# Reading a minibinder interface on oxalate decarboxylase

The surface this binder covers is a stretch of β-sheet and its bordering loops on a cupin type-1 domain of Bacillus subtilis oxalate decarboxylase, OxdC. The binder is a minibinder of 88 residues. Every structure and outcome here comes from computation, and none from measurement.

Target sequence: FSFSDTHNRLEKGGYAREVTVRELPISENLASVNMRLKPGAIRELHWHKEAEWAYMIYGSARVTIVDEKGRSFIDDVGEGDLWYFPSGLPHSIQALEEGAEFLLVFDDGSFSENSTFQLTDWLAHTPKEVIAANFGVTKEEIS

Starting binder: QPFYKVRNPQGGNKYMNIAYAALDTFLQVVKGEGLKVTEEEIETLRSELEAAAKEAEKKDLDPDELRIIVIELLVEAFSELQEIARAQ

Predicted structure:
Amino acid sequence: FSFSDTHNRLEKGGYAREVTVRELPISENLASVNMRLKPGAIRELHWHKEAEWAYMIYGSARVTIVDEKGRSFIDDVGEGDLWYFPSGLPHSIQALEEGAEFLLVFDDGSFSENSTFQLTDWLAHTPKEVIAANFGVTKEEIS
Amino acid sequence: QPFYKVRNPQGGNKYMNIAYAALDTFLQVVKGEGLKVTEEEIETLRSELEAAAKEAEKKDLDPDELRIIVIELLVEAFSELQEIARAQ
Repeated sequence: FSFSDTHNRLEKGGYAREVTVRELPISENLASVNMRLKPGAIRELHWHKEAEWAYMIYGSARVTIVDEKGRSFIDDVGEGDLWYFPSGLPHSIQALEEGAEFLLVFDDGSFSENSTFQLTDWLAHTPKEVIAANFGVTKEEIS
Repeated sequence: QPFYKVRNPQGGNKYMNIAYAALDTFLQVVKGEGLKVTEEEIETLRSELEAAAKEAEKKDLDPDELRIIVIELLVEAFSELQEIARAQ
């Protein structure tokens, strides 16, 4: 298996520049992805049941995570750093000025893009009355 | 704290630095998740990480391939601790 042989794909919400995702078979119990974000590009707020271990190969990024009590944490990860997102917690990643390339490893080999939840997908499937009440706006303002 | 980050050391042996950063990350996550780990379990993981780094250096592996290997070792060790905690 070679990184140069993997199919590139674009992640929804990861645009601003270019997003490249590489899938690596490391074991049947784990899943892995190599991801590239151009400077300023964002992997949007999302969550999944799998815990996520990561390594910054190149560049740097600002990561956010929200815990089970609704508290938010923000930190920067740079080249050579390892980090960990606990299972099921919403998080986001934004590449800084150098861009970012990083390796992700998920603790369940059945990880799939289809098993992730994105905030934009959640809101798109939420009745507008609920959204309007939540944000203090009218239904017309969000049509 | 739900977010754990470890800075990889600069200079020295790049393969061994990857192994030690992986061990440090593991220990921070175990502590942060409230799991218990024995000194014997820590030394077992350390030995596996060091052996992987020495083999990677001997084979002149791409450092990124070693990073994959060490993360797999961390995930396996962490999963074993989680199974023990759930069985209590």

The target presents Trp53, Tyr55, Leu82, Tyr84, Leu103 and Val105, with acidic Asp75, Asp81 and Asp107 nearby. The binder pairs its first strand with the backbone of target Leu82 and Tyr84, and lays helices 1 and 3 against the sheet. Each round edits the reference, meaning the best design so far. Residues belong to the binder unless marked as the target's.

## Round 1

Problem: Phe78, in helix 3, rests on target Trp53. What is your best estimate: does Phe78→Arg strengthen, weaken or preserve binding?

Solution: It strengthens binding, by this estimate, and becomes the reference. Arg78 and Glu33 both gain hydrogen bonds to target Tyr84, suggesting that this edge of the site suits a long polar side chain.

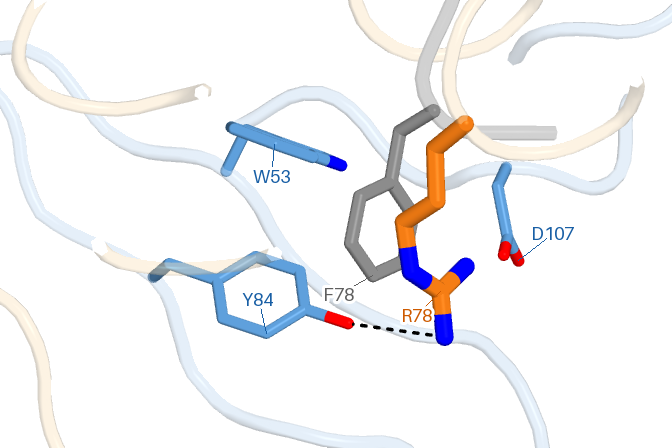
Phe78→Arg near target Trp53, Tyr84 and Asp107, with the old side chain gray, the new one orange and target residues blue. In every panel, a dashed line is a polar contact in that particular model; a bond that most other predictions lack is treated as absent in the text.

## Round 2

Problem: Asp64, in helix 3, touches target Ile57. Could Asp64→Ile give the binder a tighter hold?

Solution: No, the predicted hold stays similar, and the reference stands. Ile64 keeps that contact and adds target Phe3, but extra hydrophobic surface here apparently buys little.

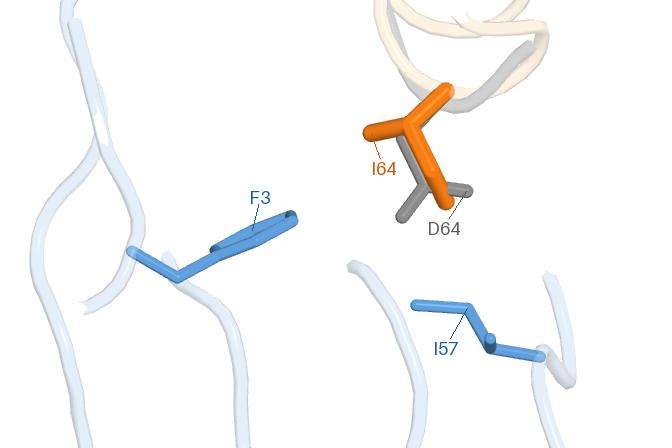
Asp64→Ile beside target Phe3 and Ile57.

## Round 3

Problem: Terminal Gln1 grazes target Phe73, and Glu33, in helix 1, hydrogen-bonds to target Tyr84. Should Gln1→Val/Glu33→Phe be avoided?

Solution: Yes, predicted binding drops sharply, and the pair is discarded. The binder cannot be placed reliably, so there are no new contacts to read. Losing the Glu33 hydrogen bond may contribute.

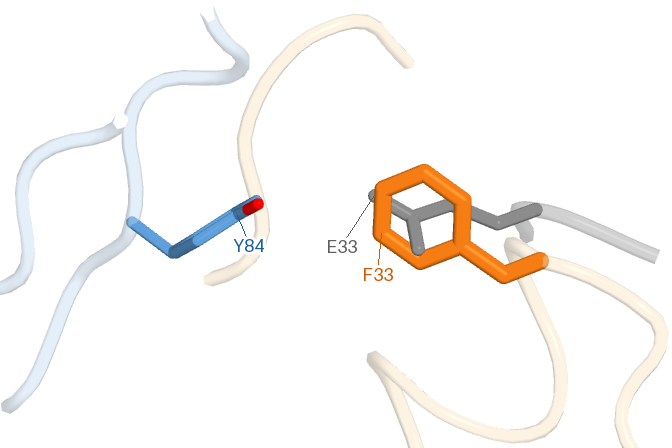
Glu33→Phe beside target Tyr84.

## Round 4

Problem: Arg67, in helix 3, lies against target Tyr55 and hydrogen-bonds to it. Would you expect Arg67→Phe to strengthen, weaken or preserve binding?

Solution: It strengthens predicted binding and is carried forward. The ring settles among target Trp53, Ala54, Tyr55, Leu82, Leu103 and Val105. This largely nonpolar hollow probably suits a hydrophobic group better than a charge that must shed water to enter.

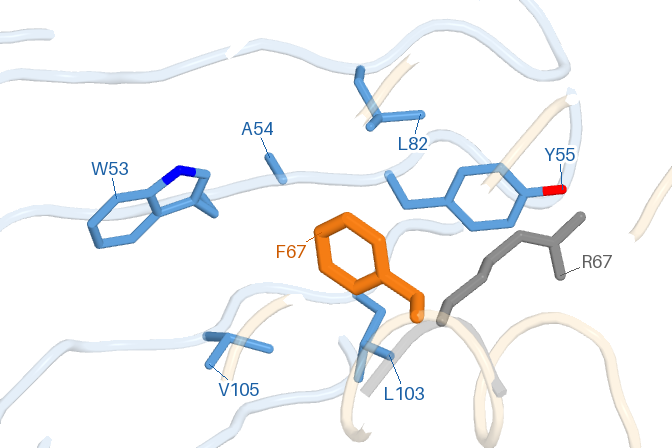
Arg67→Phe among target Trp53, Tyr55, Leu82, Leu103 and Val105.

## Round 5

Problem: Ile68, in helix 3, contacts target Ile26 and Leu103. Could Ile68→Leu tighten the hold?

Solution: No, the modelled hold stays similar, and Ile68 remains. Leucine meets the same partners, as seems reasonable for an equally hydrophobic isomer.

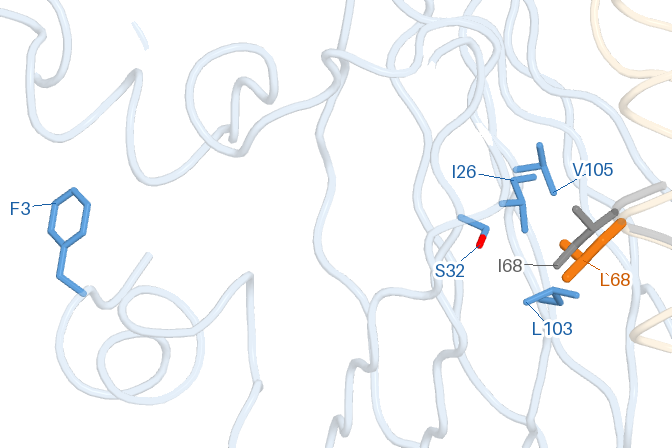
Ile68→Leu near target Ile26 and Leu103.

## Round 6

Problem: Loop residue Asn8 hydrogen-bonds to target Gly80 and Asp81, while Val29, in helix 1, touches target Tyr84. Should Asn8→Pro/Val29→Ile be avoided?

Solution: Not necessarily; it is predicted to be neutral, and the reference stands. Pro8 meets target Gly80 and Leu82, and Ile29 adds target Trp53. New packing may offset the lost hydrogen bonds.

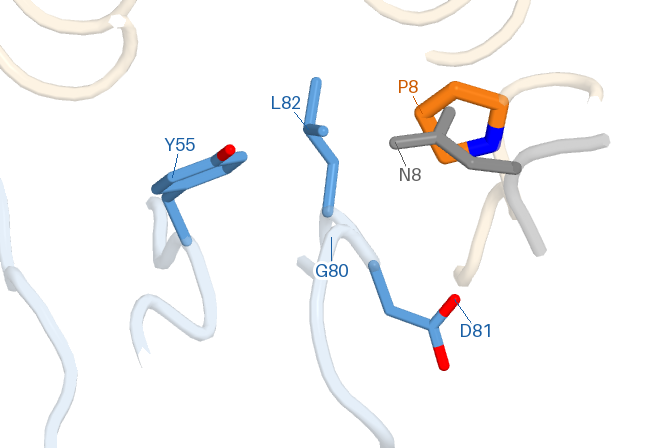
Asn8→Pro near target Gly80, Asp81 and Leu82.

## Round 7

Problem: In the current reference, Arg78 forms a salt bridge with target Asp107. Does Arg78→Ile strengthen, weaken or preserve binding?

Solution: It weakens binding greatly, by this estimate, so arginine stays. Ile78 touches target Trp53, as phenylalanine does in the starting design, but cannot make the bridge. Both comparisons suggest that polar partners matter more here than packing.

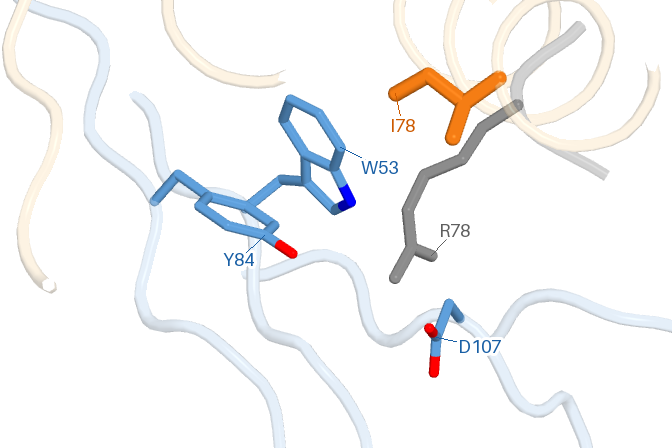
Arg78→Ile near target Trp53, Tyr84 and Asp107.

## Round 8

Problem: The binder's loop residue Phe3 nestles among target Val63, Ile65, Asp75, Trp83 and Phe85. Glu72, in helix 3, touches target Leu30. Could Phe3→Tyr/Glu72→Tyr give a tighter hold?

Solution: No, the predicted hold is looser, and neither edit is kept. Tyr72 adds target Leu24, but Tyr3 moves to target Tyr84 and Pro86, and Pro2 loses its packing. The displaced N-terminus may be the cost, though neither edit is tested alone.

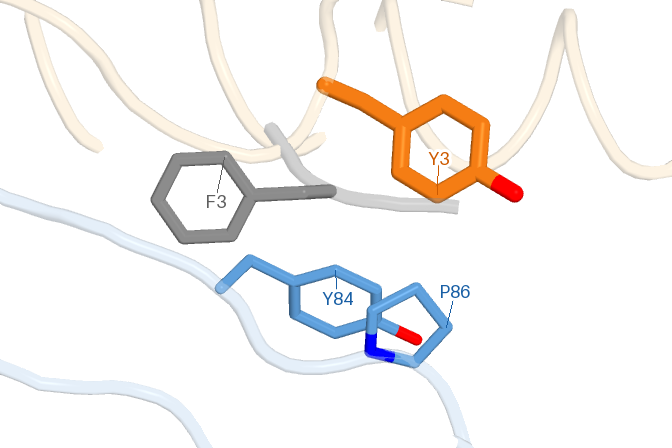
Phe3→Tyr near target Tyr84 and Pro86, with the old binder laid onto the new pose.

## Round 9

Problem: Val29 leans on target Tyr84, and Glu65, in helix 3, just brushes target Phe1. Should Val29→Tyr/Glu65→Tyr be avoided?

Solution: Yes, computed binding drops, so the reference stands. Tyr29 keeps its partner and Tyr65 reaches target Val19, Val21 and Leu103, while Ile68 loses target Leu103. The larger rings may disturb existing packing.

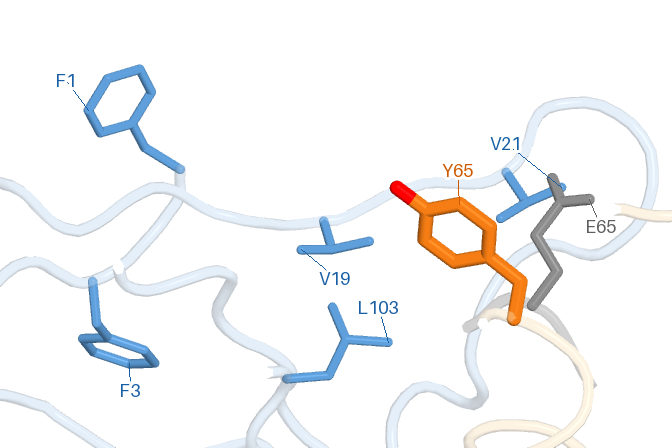
Glu65→Tyr near target Phe1, Val19, Val21 and Leu103.

## Round 10

Problem: Strand residue Tyr4 lies against target Tyr84 and pairs with its backbone. Asn8 bonds to target Gly80 and Asp81. What is your estimate for Tyr4→Leu/Asn8→Tyr: stronger, weaker or preserved binding?

Solution: Much weaker, by this estimate, and the pair is dropped. Leu4 keeps only the backbone bond. Tyr8 trades the old hydrogen bonds for one to target Tyr55, and distant Val75 loses contacts, so the binder may sit differently.

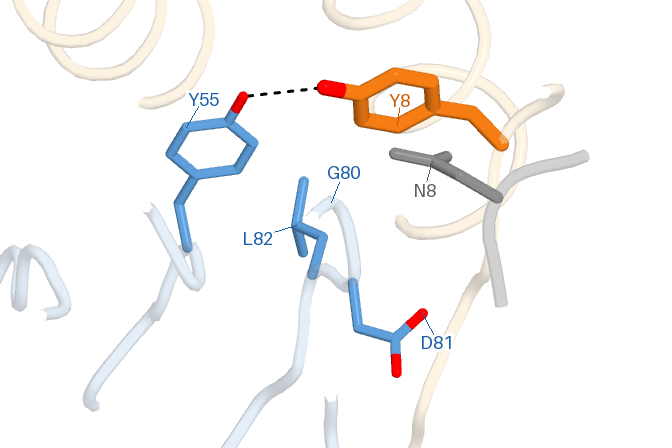
Asn8→Tyr near target Tyr55, Gly80 and Asp81.

## Round 11

Problem: Loop residue Arg7 forms a salt bridge with target Asp81. Ile71, in helix 3, sits on target Trp53 and Val105. Could Arg7→Tyr/Ile71→Phe tighten the hold?

Solution: No, the predicted hold is far looser, and both edits are discarded. No trustworthy arrangement emerges, so a lost charge pair and crowding at position 71 are only possible explanations.

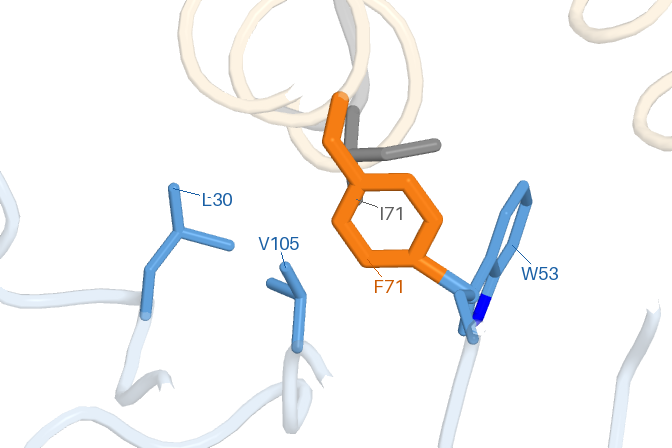
Ile71→Phe near target Leu30, Trp53 and Val105.

## Round 12

Problem: Ala21, in helix 1, touches target Leu82, while Asp64 now scarcely reaches target Ile57 and Leu103. Should Ala21→Asp/Asp64→Glu be avoided?

Solution: No, it boosts predicted binding, and both edits enter the reference. Asp21 only skims target Leu82, Glu64 lies against target Phe3 and Ile57, and Thr25 gains target Leu82 and Tyr84. Isoleucine at 64 makes the same contacts without benefit in round 2, so that packing alone does not explain the gain.

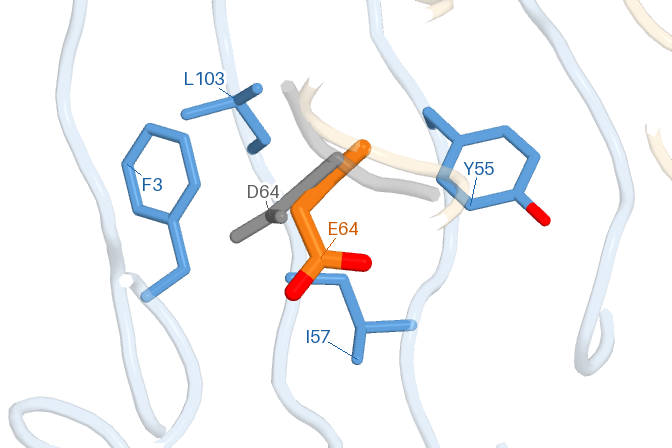
Asp64→Glu near target Phe3, Tyr55, Ile57 and Leu103.

## Round 13

Problem: The binder's Phe3 occupies the patch around target Trp83 and Phe85, and Tyr4 pairs with target Tyr84. Does Phe3→Asn/Tyr4→Thr strengthen, weaken or preserve binding?

Solution: It preserves binding, by this estimate, and the reference stands. Asn3 makes little contact, but Thr4 keeps the backbone bond and reaches target Ile65. Threonine's preference for strands may help compensate for the missing rings.

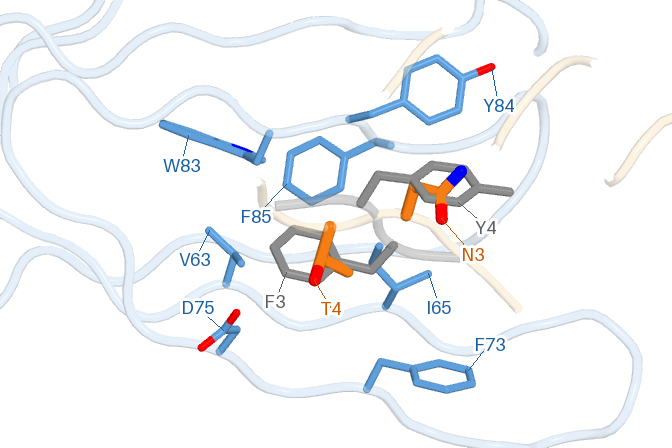
Phe3→Asn/Tyr4→Thr near target Ile65, Trp83, Tyr84 and Phe85.

## Round 14

Problem: Strand residue Lys5 makes a salt bridge to target Asp75, bonds to the backbone of target Asp76 and touches target Val77. Could Lys5→Glu give a tighter hold?

Solution: No, the computed hold stays similar, and lysine remains. Glu5 still touches target Val77 but faces like charges at target Asp75 and Asp81, and the strand's backbone pairing is lost. These contacts do not explain the tolerance.

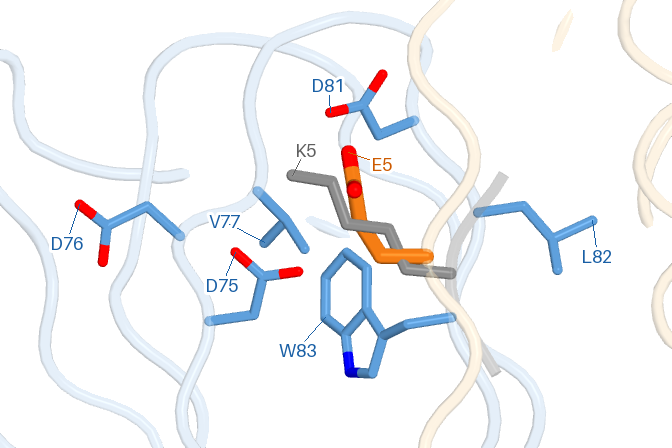
Lys5→Glu near target Asp75, Val77 and Asp81.

## Round 15

Problem: Asn8 touches target Gly80 and bonds through its backbone to target Asp81. Thr25, in helix 1, meets target Trp53, Leu82 and Tyr84. Should Asn8→Ala/Thr25→Leu be avoided?

Solution: No, it boosts modelled binding and becomes the reference. Ala8 retains both contacts, and Leu25 adds target Trp83. Leucine plausibly suits this aromatic surface better than polar threonine, although the credit belongs to the pair.

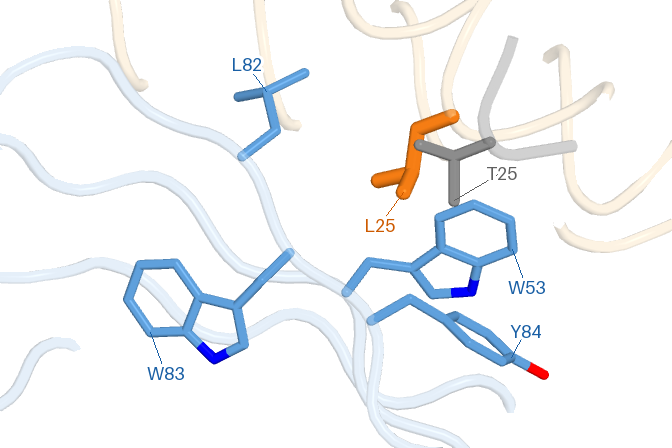
Thr25→Leu among target Trp53, Leu82, Trp83 and Tyr84.

## Round 16

Problem: Lys5 still engages target Asp75, Asp76 and Val77. Would you expect Lys5→His to strengthen, weaken or preserve binding?

Solution: It preserves predicted binding and is not adopted. His5 exchanges those partners for target Trp83, again suggesting that the salt bridge is dispensable.

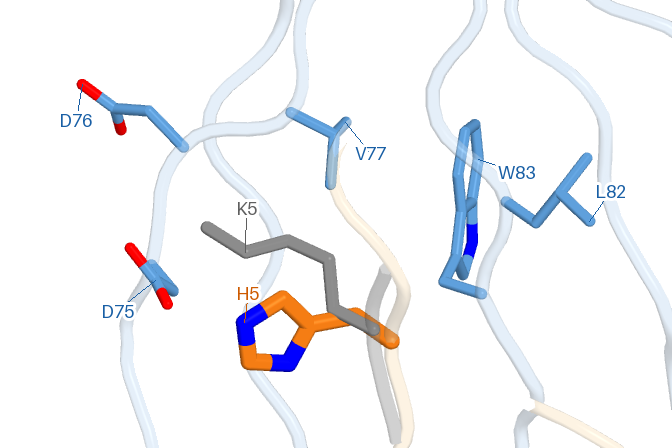
Lys5→His near target Asp75, Val77 and Trp83.

## Round 17

Problem: Loop residue Pro2 rests on target Ile65, Asp67 and Phe73, while Phe67 fills the hollow beside target Trp53 and Tyr55. Could Pro2→Leu/Phe67→Met tighten the hold?

Solution: No, the expected hold stays similar, and the reference stands. Leu2 meets target Asp67, Arg71 and Ser72, and Met67 meets target Tyr55, Leu82 and Leu103. Position 67 may need hydrophobic bulk more than a ring.

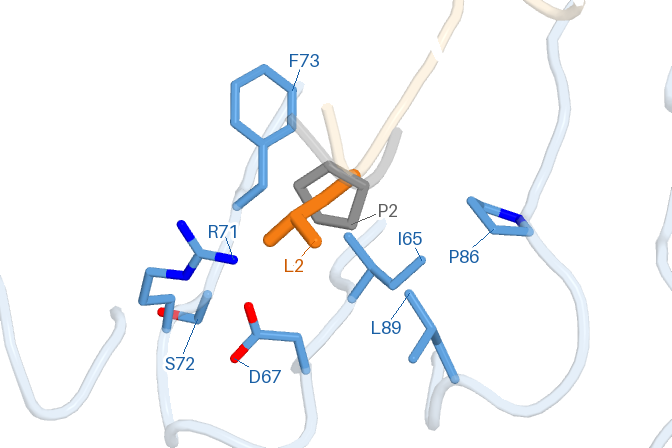
Pro2→Leu near target Ile65, Asp67, Arg71, Ser72 and Phe73.

## Round 18

Problem: Ile68 contacts target Ile26 and Leu103, and Glu72 touches target Leu30. Should Ile68→Glu/Glu72→Ser be avoided?

Solution: Not necessarily; the prediction is neutral, and the reference is unchanged. Ser72 makes only glancing contact. Glu68 keeps target Ile26 and hydrogen-bonds to target Ser32, perhaps making up for lost packing.

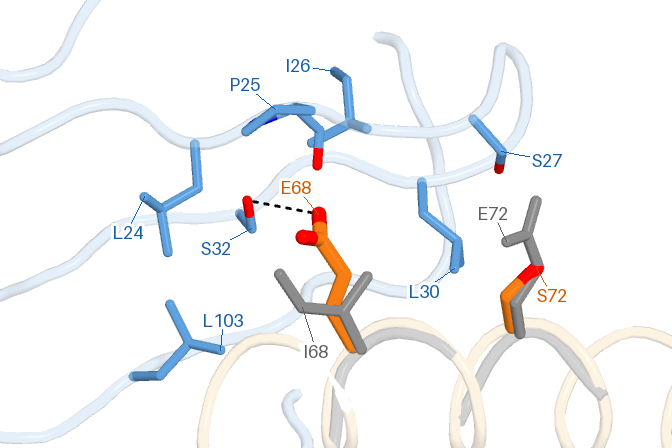
Ile68→Glu/Glu72→Ser near target Ile26, Leu30, Ser32 and Leu103.

## Round 19

Problem: Val29 touches target Trp53 and Tyr84. Val75, in helix 3, meets target Leu30, Trp53 and Asp107. Does Val29→Tyr/Val75→Trp strengthen, weaken or preserve binding?

Solution: It weakens binding, by this estimate, so both valines stay. Tyr29 keeps its partners, but Trp75 loses target Trp53. The Glu33 hydrogen bond and Arg78 salt bridge also disappear, perhaps pushed apart by the added bulk.

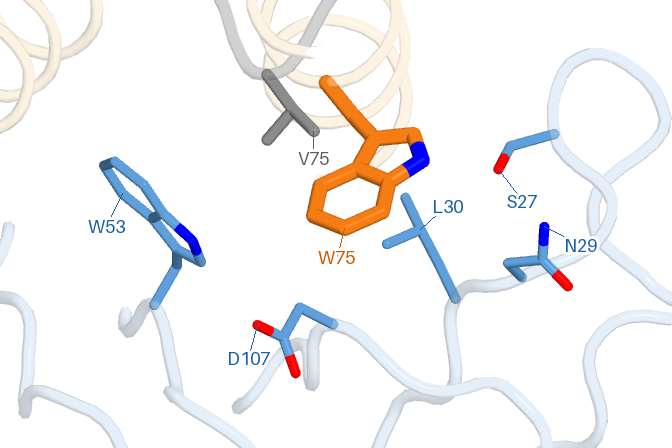
Val75→Trp near target Leu30, Trp53 and Asp107.

## What this target wants

The best design overall comes from round 15 and carries Asn8→Ala/Ala21→Asp/Thr25→Leu/Asp64→Glu/Arg67→Phe/Phe78→Arg. It is predicted to bind far better than the start, with a confidently modelled interface.

Final binder: QPFYKVRAPQGGNKYMNIAYDALDLFLQVVKGEGLKVTEEEIETLRSELEAAAKEAEKKDLDPEELFIIVIELLVEARSELQEIARAQ

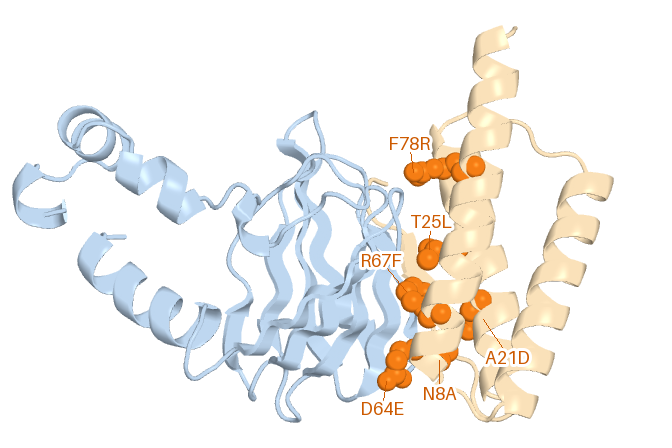
The whole final complex, with the target pale blue, the binder pale orange and side chains that differ from the start as orange spheres.

The predictions most clearly favor a hydrophobic side chain at binder position 67, in the hollow by target Tyr55 and Leu82, and arginine at 78, within reach of target Tyr84 and Asp107. As pairs, they also favor Leu25 with Ala8, and Glu64 with Asp21. Aliphatic residues at 29, 71 and 75 surround target Trp53, while positions 4 and 6 pair with the target's backbone.

Position 5 tolerates different charges, and positions 3, 4, 68 and 72 accept certain paired polar replacements. The predictions disfavor a nonpolar residue at 78. They also disfavor every tested pair that puts a new aromatic side chain at 8, 29, 33, 65, 71, 72 or 75, although no single edit can take the blame. On this surface, they favor filling the central hollow while keeping its neighbors modest in size and the polar contacts of Arg78 intact.